Designing a nanobody against a Paenibacillus helix-turn-helix regulator

The chemical problem at this site is to cover greasy and polar surface with a single binder. The target, a helix-turn-helix transcriptional regulator from Paenibacillus, presents hydrophobic side chains on its helices, alongside charged groups and loops with exposed backbone. Burying the hydrocarbon generally pays, but a polar group that loses its water needs a new partner.

Target sequence: MTEQEIYTFIGSNIRRWRISKKWTQDELGVKLEMSRPSISNIEAGRHHISLHLLFRLAVILEISPQELISQ

Starting nanobody (VHH): QVQLVESGGGSVQAGGSLRLSCAASGSTISTYDFGWYRQAPGKQRELVAAIISSGLTIYADFVKGRFTISRDNAKNTVYLQMNSLKPEDTAVYYCKAERPRGSGPGDYDSYWGQGTQVTVSS

The predicted pose of the binder on its target:
Amino acid sequence: MTEQEIYTFIGSNIRRWRISKKWTQDELGVKLEMSRPSISNIEAGRHHISLHLLFRLAVILEISPQELISQ
Amino acid sequence: QVQLVESGGGSVQAGGSLRLSCAASGSTISTYDFGWYRQAPGKQRELVAAIISSGLTIYADFVKGRFTISRDNAKNTVYLQMNSLKPEDTAVYYCKAERPRGSGPGDYDSYWGQGTQVTVSS
């Protein structure tokens, strides 16, 4: 098992919550000051999200950070 | 440039407690974010708990109030207090440190420890 599986899991949660807000990747990118390709990489787990960014995402999505790392 | 060494793992019966330590050297840790991760045999590695430099903490849902992450900057060490241990907590536990590299929100360096084994018997 590799570190990659952590970020694939977290990325899929980010995508699920973004879709629940009815936001595009572009719209999430604007909120995070990141490009759409960067959001796509994070959601696919190709870009390994930092703990700091995870907390910012939780604030932006109006959820508890636990929702991004839990099933 | 930071090196992390985990310790405090071992074998314990269900319901027991362990305290894991993640000792840092090579840099002071006051500006670093830390996470404890675990990997059980045949399972993917998963985040257990994190503490960012501001002191905010996050716990995975499976923790259910049983674990506490803390940091002691004077000792350059991060802890995971694990109470009410269950057999499903059996895993290698890893400490990870993160430091921002630049001004971008995704630009950071990361450092892993070697891991410490936790075994919980029923």
């Amino acid at each position: 098992m590799t570190e990659q599986e952590i970020y694939t899991f977290i990325g899929s949660n980010i995508r699920r919550w973004r879709i629940s807000k009815k936001w595009t990747q572009d719209e999430l990118g604007v909120k995070l000051e990141m490009s759409r390709p960067s959001i796509s990489n994070i959601e696919a787990g190709r870009h390994h999200i930092s703990l700091h960014l995870l907390f910012r995402l939780a604030v932006i999505l109006e959820i508890s950070p636990q929702e991004l790392i839990s099933q | 440039q930071v090196q992390l060494v985990e310790s405090g793992g071992g074998s314990v019966q269900a319901g027991g407690s362990l305290r894991l330590s993640c000792a840092a050297s090579g840099s002071t840790i006051s500006t670093y974010d830390f996470g404890w991760y675990r990997q059980a045999p045949g399972k993917q590695r998963e985040l257990v708990a994190a503490i960012i430099s501001s002191g905010l903490t996050i716990y995975a849902d499976f923790v259910k109030g049983r674990f506490t992450i803390s940091r002691d900057n004077a000792k350059n060490t991060v802890y995971l207090q694990m109470n009410s241990l269950k057999p499903e907590d059996t895993a290698v536990y890893y400490c990870k440190a993160e430091r921002p590299r630049g001004s971008g929100p995704g630009d950071y360096d990361s450092y892993w420890g070697q891991g410490t084994q936790v075994t919980v018997s029923s």

Residues are numbered sequentially along each chain, not by an antibody scheme. All structures and outcomes here are a model's predictions, and none is a laboratory measurement.

At the start, the binder's CDR2 covers the target's Leu51 and Phe55, its framework meets both ends of the target chain, and CDR3 runs along the target loop from His47 to Ser50. Every edit is in the binder. Each candidate is made from, and compared with, the best design so far, called the template.

Candidate 1. Leu56Ala, in CDR2, leaves predicted binding unchanged. The leucine rests against the target's Phe55, whereas the alanine hardly reaches it. That hydrophobic contact seems dispensable, perhaps because the binder's Ile52 and Ile58 also cover the ring. The starting design remains the template.

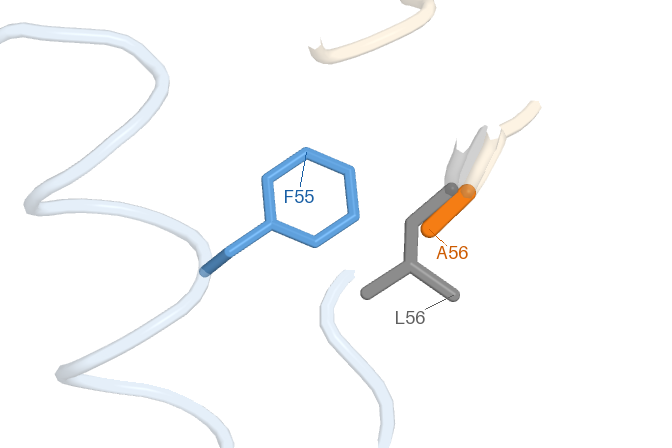
Leu56Ala beside the target's Phe55, with the old side chain in gray, the new one in orange and target residues in blue. Only one of the repeated predictions is pictured each time, with dashes for its possible hydrogen bonds; some don't hold up in repeat predictions, and the text doesn't count them.

Candidate 2. With Pro105Leu + Gly106Ile, in CDR3, predicted binding is improved. Pro105 lies against the target's Met34, while Leu105 reaches its Leu53 instead. Ile106 keeps the glycine's backbone hydrogen bond to the target's His47 and adds side-chain contact with Met34 and His47. The binder's Gly104 also gains a backbone hydrogen bond to the target's Ser50. Fuller coverage of this patch may explain the gain, but neither edit can be credited separately. Both enter the template.

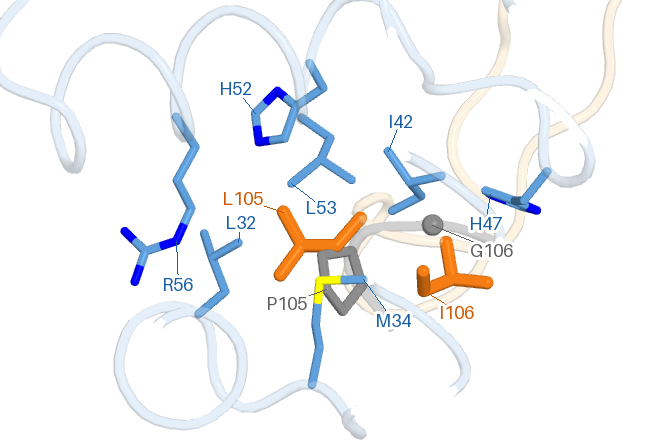
Pro105Leu + Gly106Ile among target residues including Met34, His47 and Leu53.

Candidate 3. Tyr108Leu, in CDR3, gives a large predicted loss. The tyrosine hydrogen-bonds to the backbone of the target's His48 and lies along His48, Ile49 and Ser50. Leucine retains only the Ser50 contact. The backbone hydrogen bonds from the binder's Gly104 and Ile106 also disappear, although its Asp33 gains a bond to the target's His52. The tyrosine appears to steady CDR3 against this loop, so it stays.

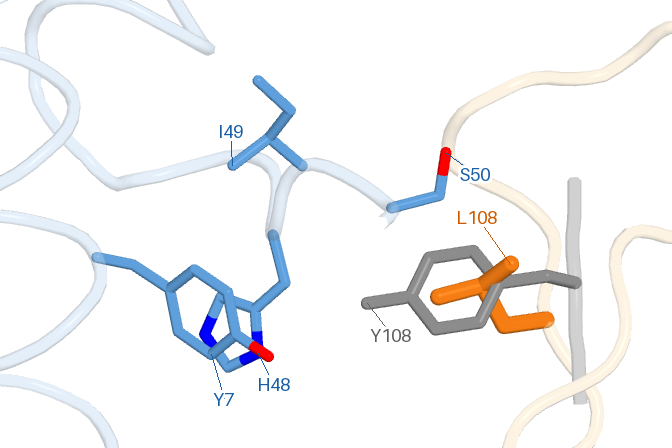
Tyr108Leu with the target's Tyr7, His48, Ile49 and Ser50.

Candidate 4. Leu105Phe, in CDR3, makes no real difference to the modelled interaction. The residue trades the target's Leu53 for its His52 and forms a backbone hydrogen bond to its Ser50, while the binder's Gly104 loses its own bond to that serine. The exchanges seem to cancel, and the template keeps leucine.

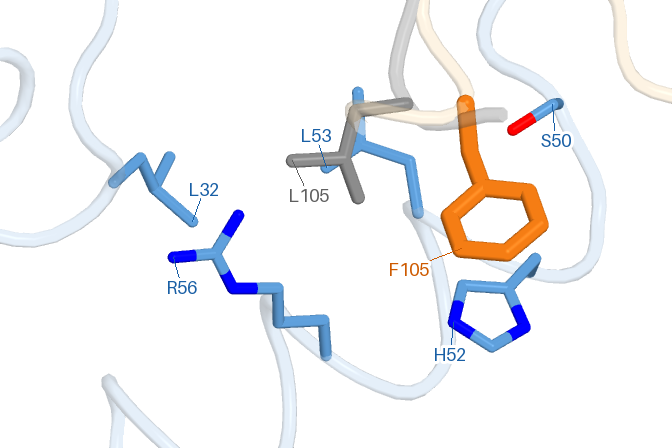
Leu105Phe near the target's Ser50, His52 and Leu53.

Candidate 5. Glu98Gln, in CDR3, is computed to be strongly unfavorable. Both side chains touch the target's Leu51 and hydrogen-bond to its backbone. Farther away, the binder's Asp61 loses its backbone bond to the target's Ser70, and the binder's Gln44 gains contact with Met1. These changes do not explain so large a loss. The negative charge may matter, since a carboxylate generally accepts hydrogen bonds more strongly than an amide does. Glu98 is retained.

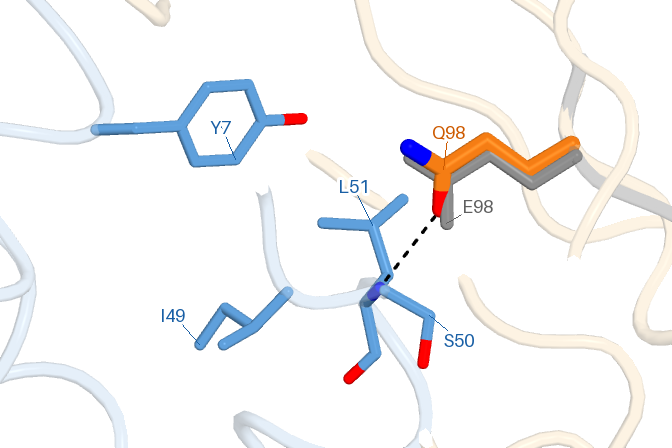
Glu98Gln beside the target's Ile49, Ser50 and Leu51.

Candidate 6. After Leu105Asn, in CDR3, predicted binding stays level. A hydrogen bond to the target's Arg56 replaces the hydrophobic contact with its Leu53, and the binder's Gly104 again lets go of Ser50. Aliphatic, aromatic and polar residues fare alike here, which suggests that no particular side-chain contact at 105 is essential. The template stands.

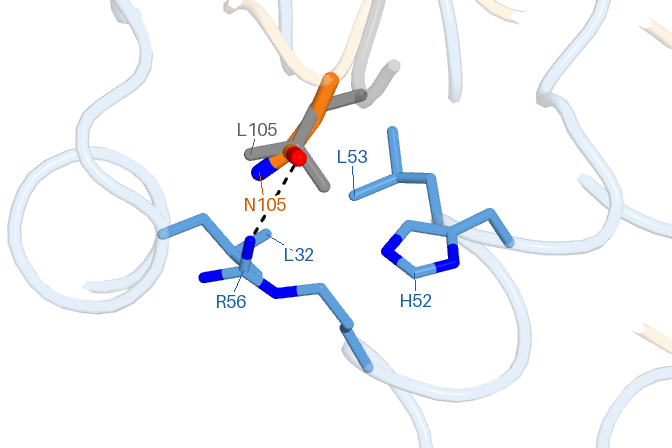
Leu105Asn near the target's Leu53 and Arg56.

Candidate 7. Ile106Asp, in CDR3, yields a better predicted binder. Isoleucine touches the target's Met34 and His47, bonding to the latter through its own backbone. Aspartate gives up Met34 but hydrogen-bonds to His47 and to both the side chain and backbone of Ser50, while nestling against these residues and Leu53. A short carboxylate probably suits this cluster of donors better than hydrocarbon does, even with the bond from the binder's Gly104 to Ser50 gone. Asp106 is carried forward.

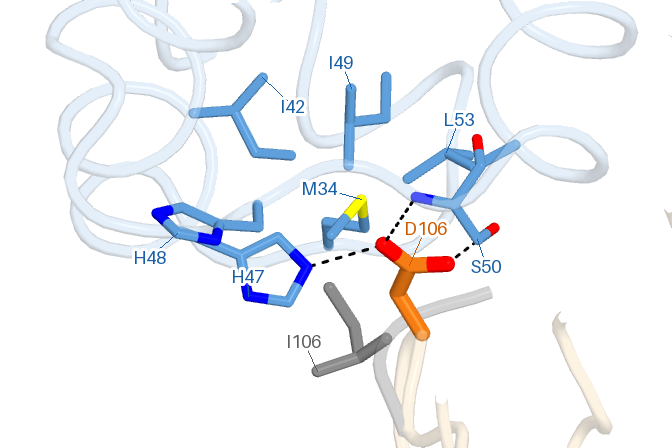
Ile106Asp with target residues including Met34, His47, Ser50 and Leu53.

Candidate 8. With Ile58Ala, in CDR2, the modelled interaction gets stronger. Isoleucine touches the target's Phe55, Pro65, Gln66 and Ile69, and alanine keeps only Phe55 and Pro65. Meanwhile the binder's Ala50 comes into contact with Phe55. One reading is that removing a branched side chain lets CDR2 settle closer to the helix, so that fit matters more than reach. Ala58 joins the template.

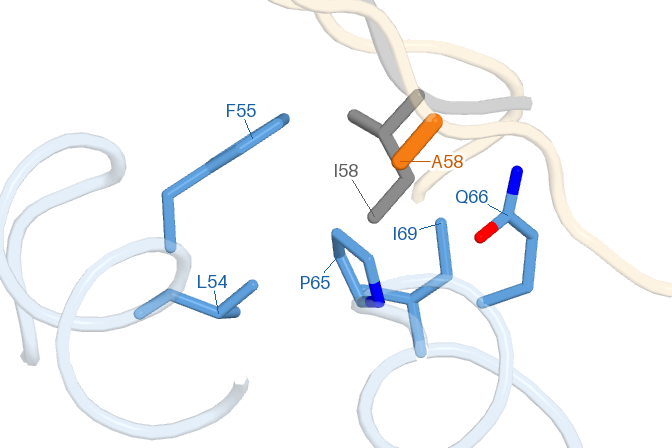
Ile58Ala facing the target's Phe55, Pro65, Gln66 and Ile69.

Candidate 9. Ala50Val + Leu105Phe, in CDR2 and CDR3 respectively, leaves predicted binding about where it was. Valine meets the target's Leu51 and Phe55, just as alanine does. Leu105 now only grazes the target's Ser38 and His47, whereas phenylalanine lies against Met34, Ser38, Ile42 and His47. The broader contact brings no net benefit, consistent with a tolerant position 105, though the edits could offset each other. Neither is adopted.

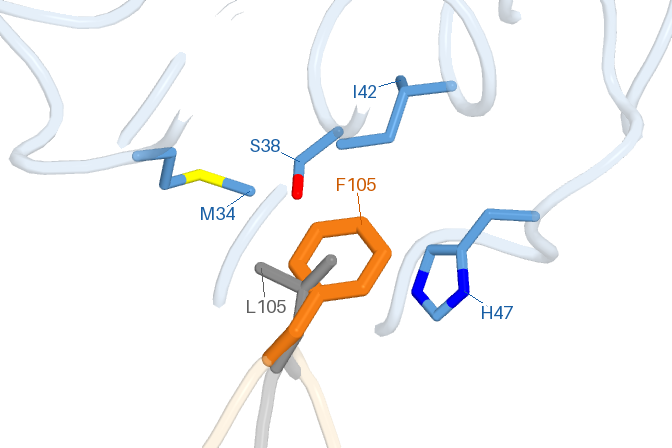
The Leu105Phe edit of this pair, with the target's Met34, Ser38, Ile42 and His47.

Candidate 10. Lys96Tyr + Asp106Asn, both in CDR3, sharply reduces predicted binding. Lys96 forms a salt bridge with the target's Glu3 and a hydrogen bond with its Tyr7, and tyrosine exchanges these for contact with Leu51. Asn106 preserves the hydrogen bonds to the target's His47 and Ser50 but sits less snugly against His47 and Leu53. The broken salt bridge is a plausible cause, yet the charge at 106 vanishes too, and the effects cannot be separated. The template keeps both charges.

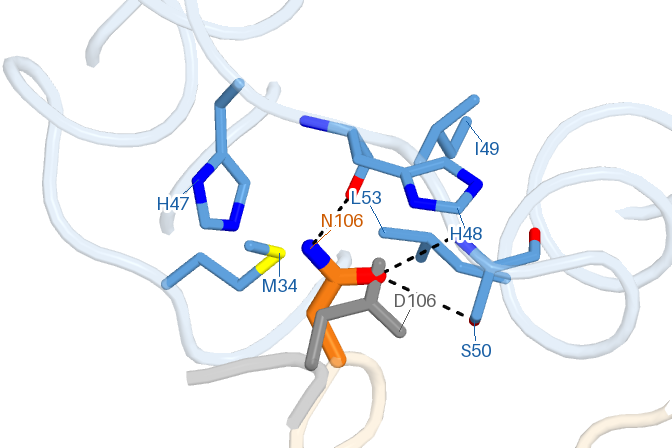
The Asp106Asn edit of this pair, near the target's His47, Ser50 and Leu53.

Candidate 11. Ile52Asn, in CDR2, makes a much poorer predicted binder. Isoleucine spans the target's Leu51 and Phe55, while asparagine reaches only Phe55. The likely cost is twofold: Leu51 loses some cover, and an amide sits against a surface that offers it no hydrogen bond. Ile52 stays.

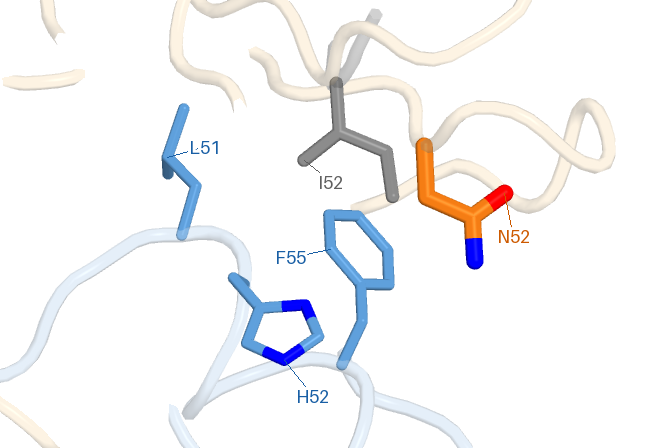
Ile52Asn with the target's Leu51, His52 and Phe55.

Candidate 12. Thr57Asn, in CDR2, is computed to be neutral. Either side chain merely brushes the target's Phe55, so this swap of small polar residues probably lies outside the working interface. The template is unaltered.

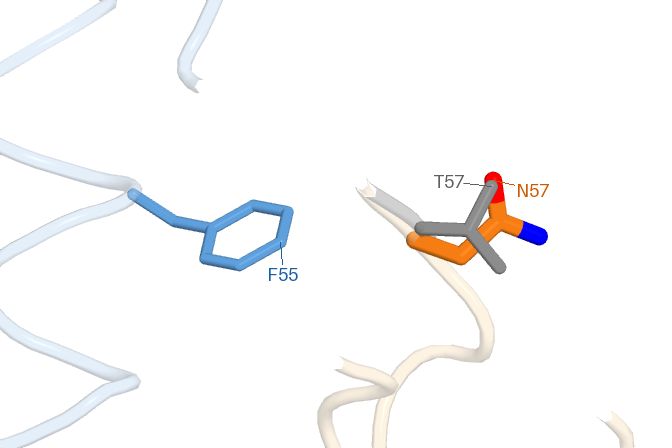
Thr57Asn near the target's Phe55.

Candidate 13. For Asp33Val + Ile52Arg, in CDR1 and CDR2 respectively, the modelled interaction gets far weaker. Asp33 touches the target's Leu51, and valine extends this to His52 and Phe55. Arg52, like the asparagine before it, keeps Phe55 but loses Leu51. The framework contacts rearrange as well: the binder's Tyr37 and Gln44 leave the target's Ile6 and Glu5, and its Asp61 switches its hydrogen bond from Ser70 to Gln71. A charge at the hydrophobic patch could be costly, but either edit may contribute, and both are dropped.

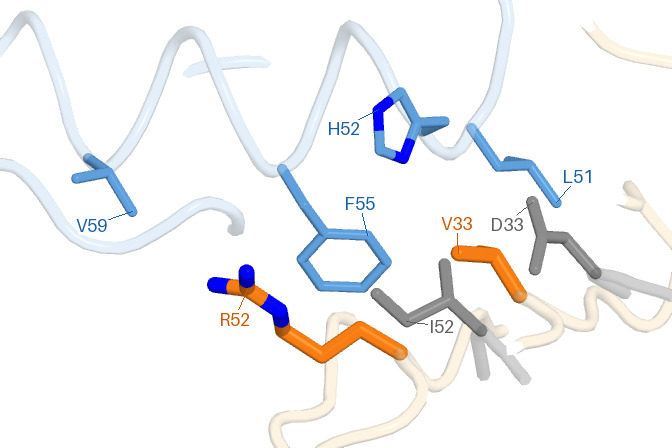
Asp33Val + Ile52Arg with the target's Leu51, His52, Phe55 and Val59.

Candidate 14. Asp33Ile, in CDR1, brings a large predicted loss. Isoleucine keeps the contact with the target's Leu51 and adds His52, but the binder shifts on the target. Its Tyr37 and Gln44 again lose Ile6 and Glu5, and its Leu47 moves from the target's Ile69 to Leu51. The resemblance to the valine candidate suggests that a branched hydrophobic residue here disturbs how the framework is seated, although the missing charge could also matter. Asp33 remains.

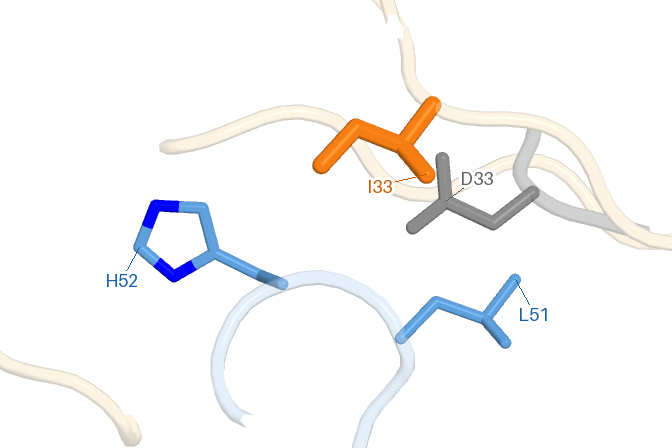
Asp33Ile beside the target's Leu51 and His52.

Candidate 15. Tyr108Phe, in CDR3, reduces predicted binding. Without the hydroxyl, the hydrogen bond to the backbone of the target's His48 is gone, and the ring touches Ser50 but no longer His48 or Ile49. The binder's Leu105 regains the target's Leu53, evidently without making up the difference. The loss is milder than with leucine on an earlier template, suggesting that both ring and hydroxyl contribute. The tyrosine is kept.

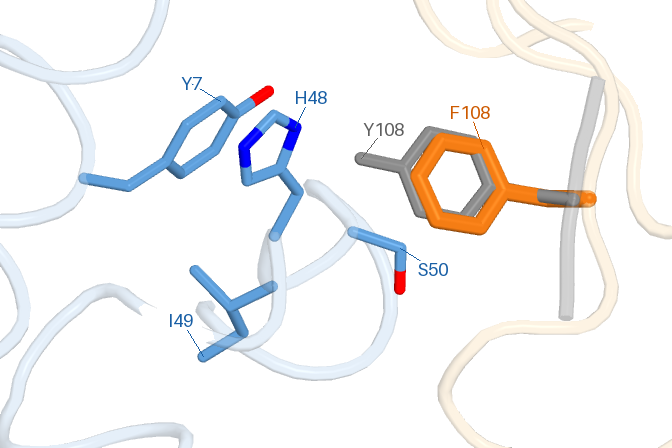
Tyr108Phe with the target's Tyr7, His48, Ile49 and Ser50.

Candidate 16. Tyr59Gln, in CDR2, leaves predicted binding unchanged. Both residues only skim the target's Gln66, Ile69 and Ser70, so the aromatic ring seems to add little at this edge. The edit is not carried forward.

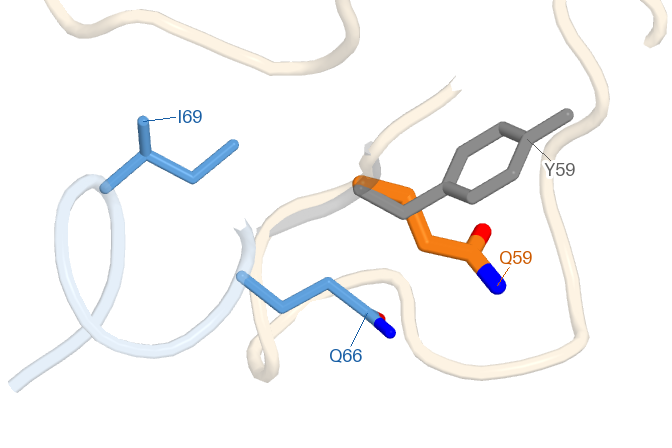
Tyr59Gln near the target's Gln66 and Ile69.

The best design overall is candidate 8, which differs from the start by Ile58Ala + Pro105Leu + Gly106Asp. It is a far better predicted binder than the starting nanobody, and its interface is modelled with confidence.

Final sequence: QVQLVESGGGSVQAGGSLRLSCAASGSTISTYDFGWYRQAPGKQRELVAAIISSGLTAYADFVKGRFTISRDNAKNTVYLQMNSLKPEDTAVYYCKAERPRGSGLDDYDSYWGQGTQVTVSS

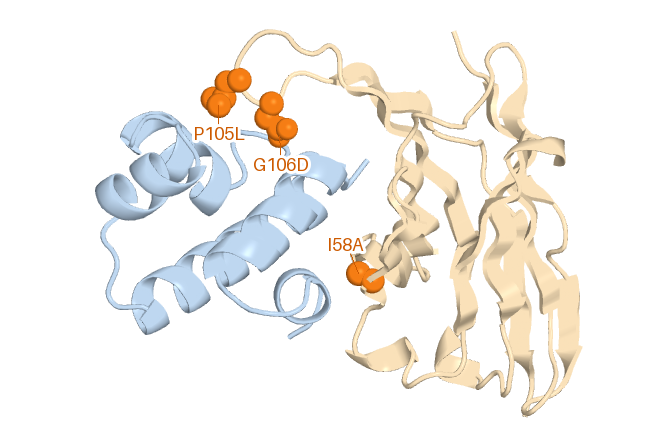
The whole final complex, with the target in pale blue, the binder in pale orange and the side chains that differ from the start as orange spheres.

For this target, the predictions favor a close hydrophobic fit over Leu51 and Phe55, provided by the binder's Ile52, a small residue at 50 and alanine at 58. Along the target's stretch from His47 to Leu51, they favor well-placed hydrogen-bonding groups: aspartate at binder position 106, tyrosine with its hydroxyl at 108 and glutamate at 98. The binder's Lys96, paired with the target's Glu3 and Tyr7, also looks worth keeping, though it is never edited alone.

Binder positions 56, 57, 59 and 105 tolerate the replacements tried. The predictions argue against a polar or charged residue at 52, a branched hydrophobic one at 33, an amide in place of the acid at 98, and loss of the tyrosine at 108.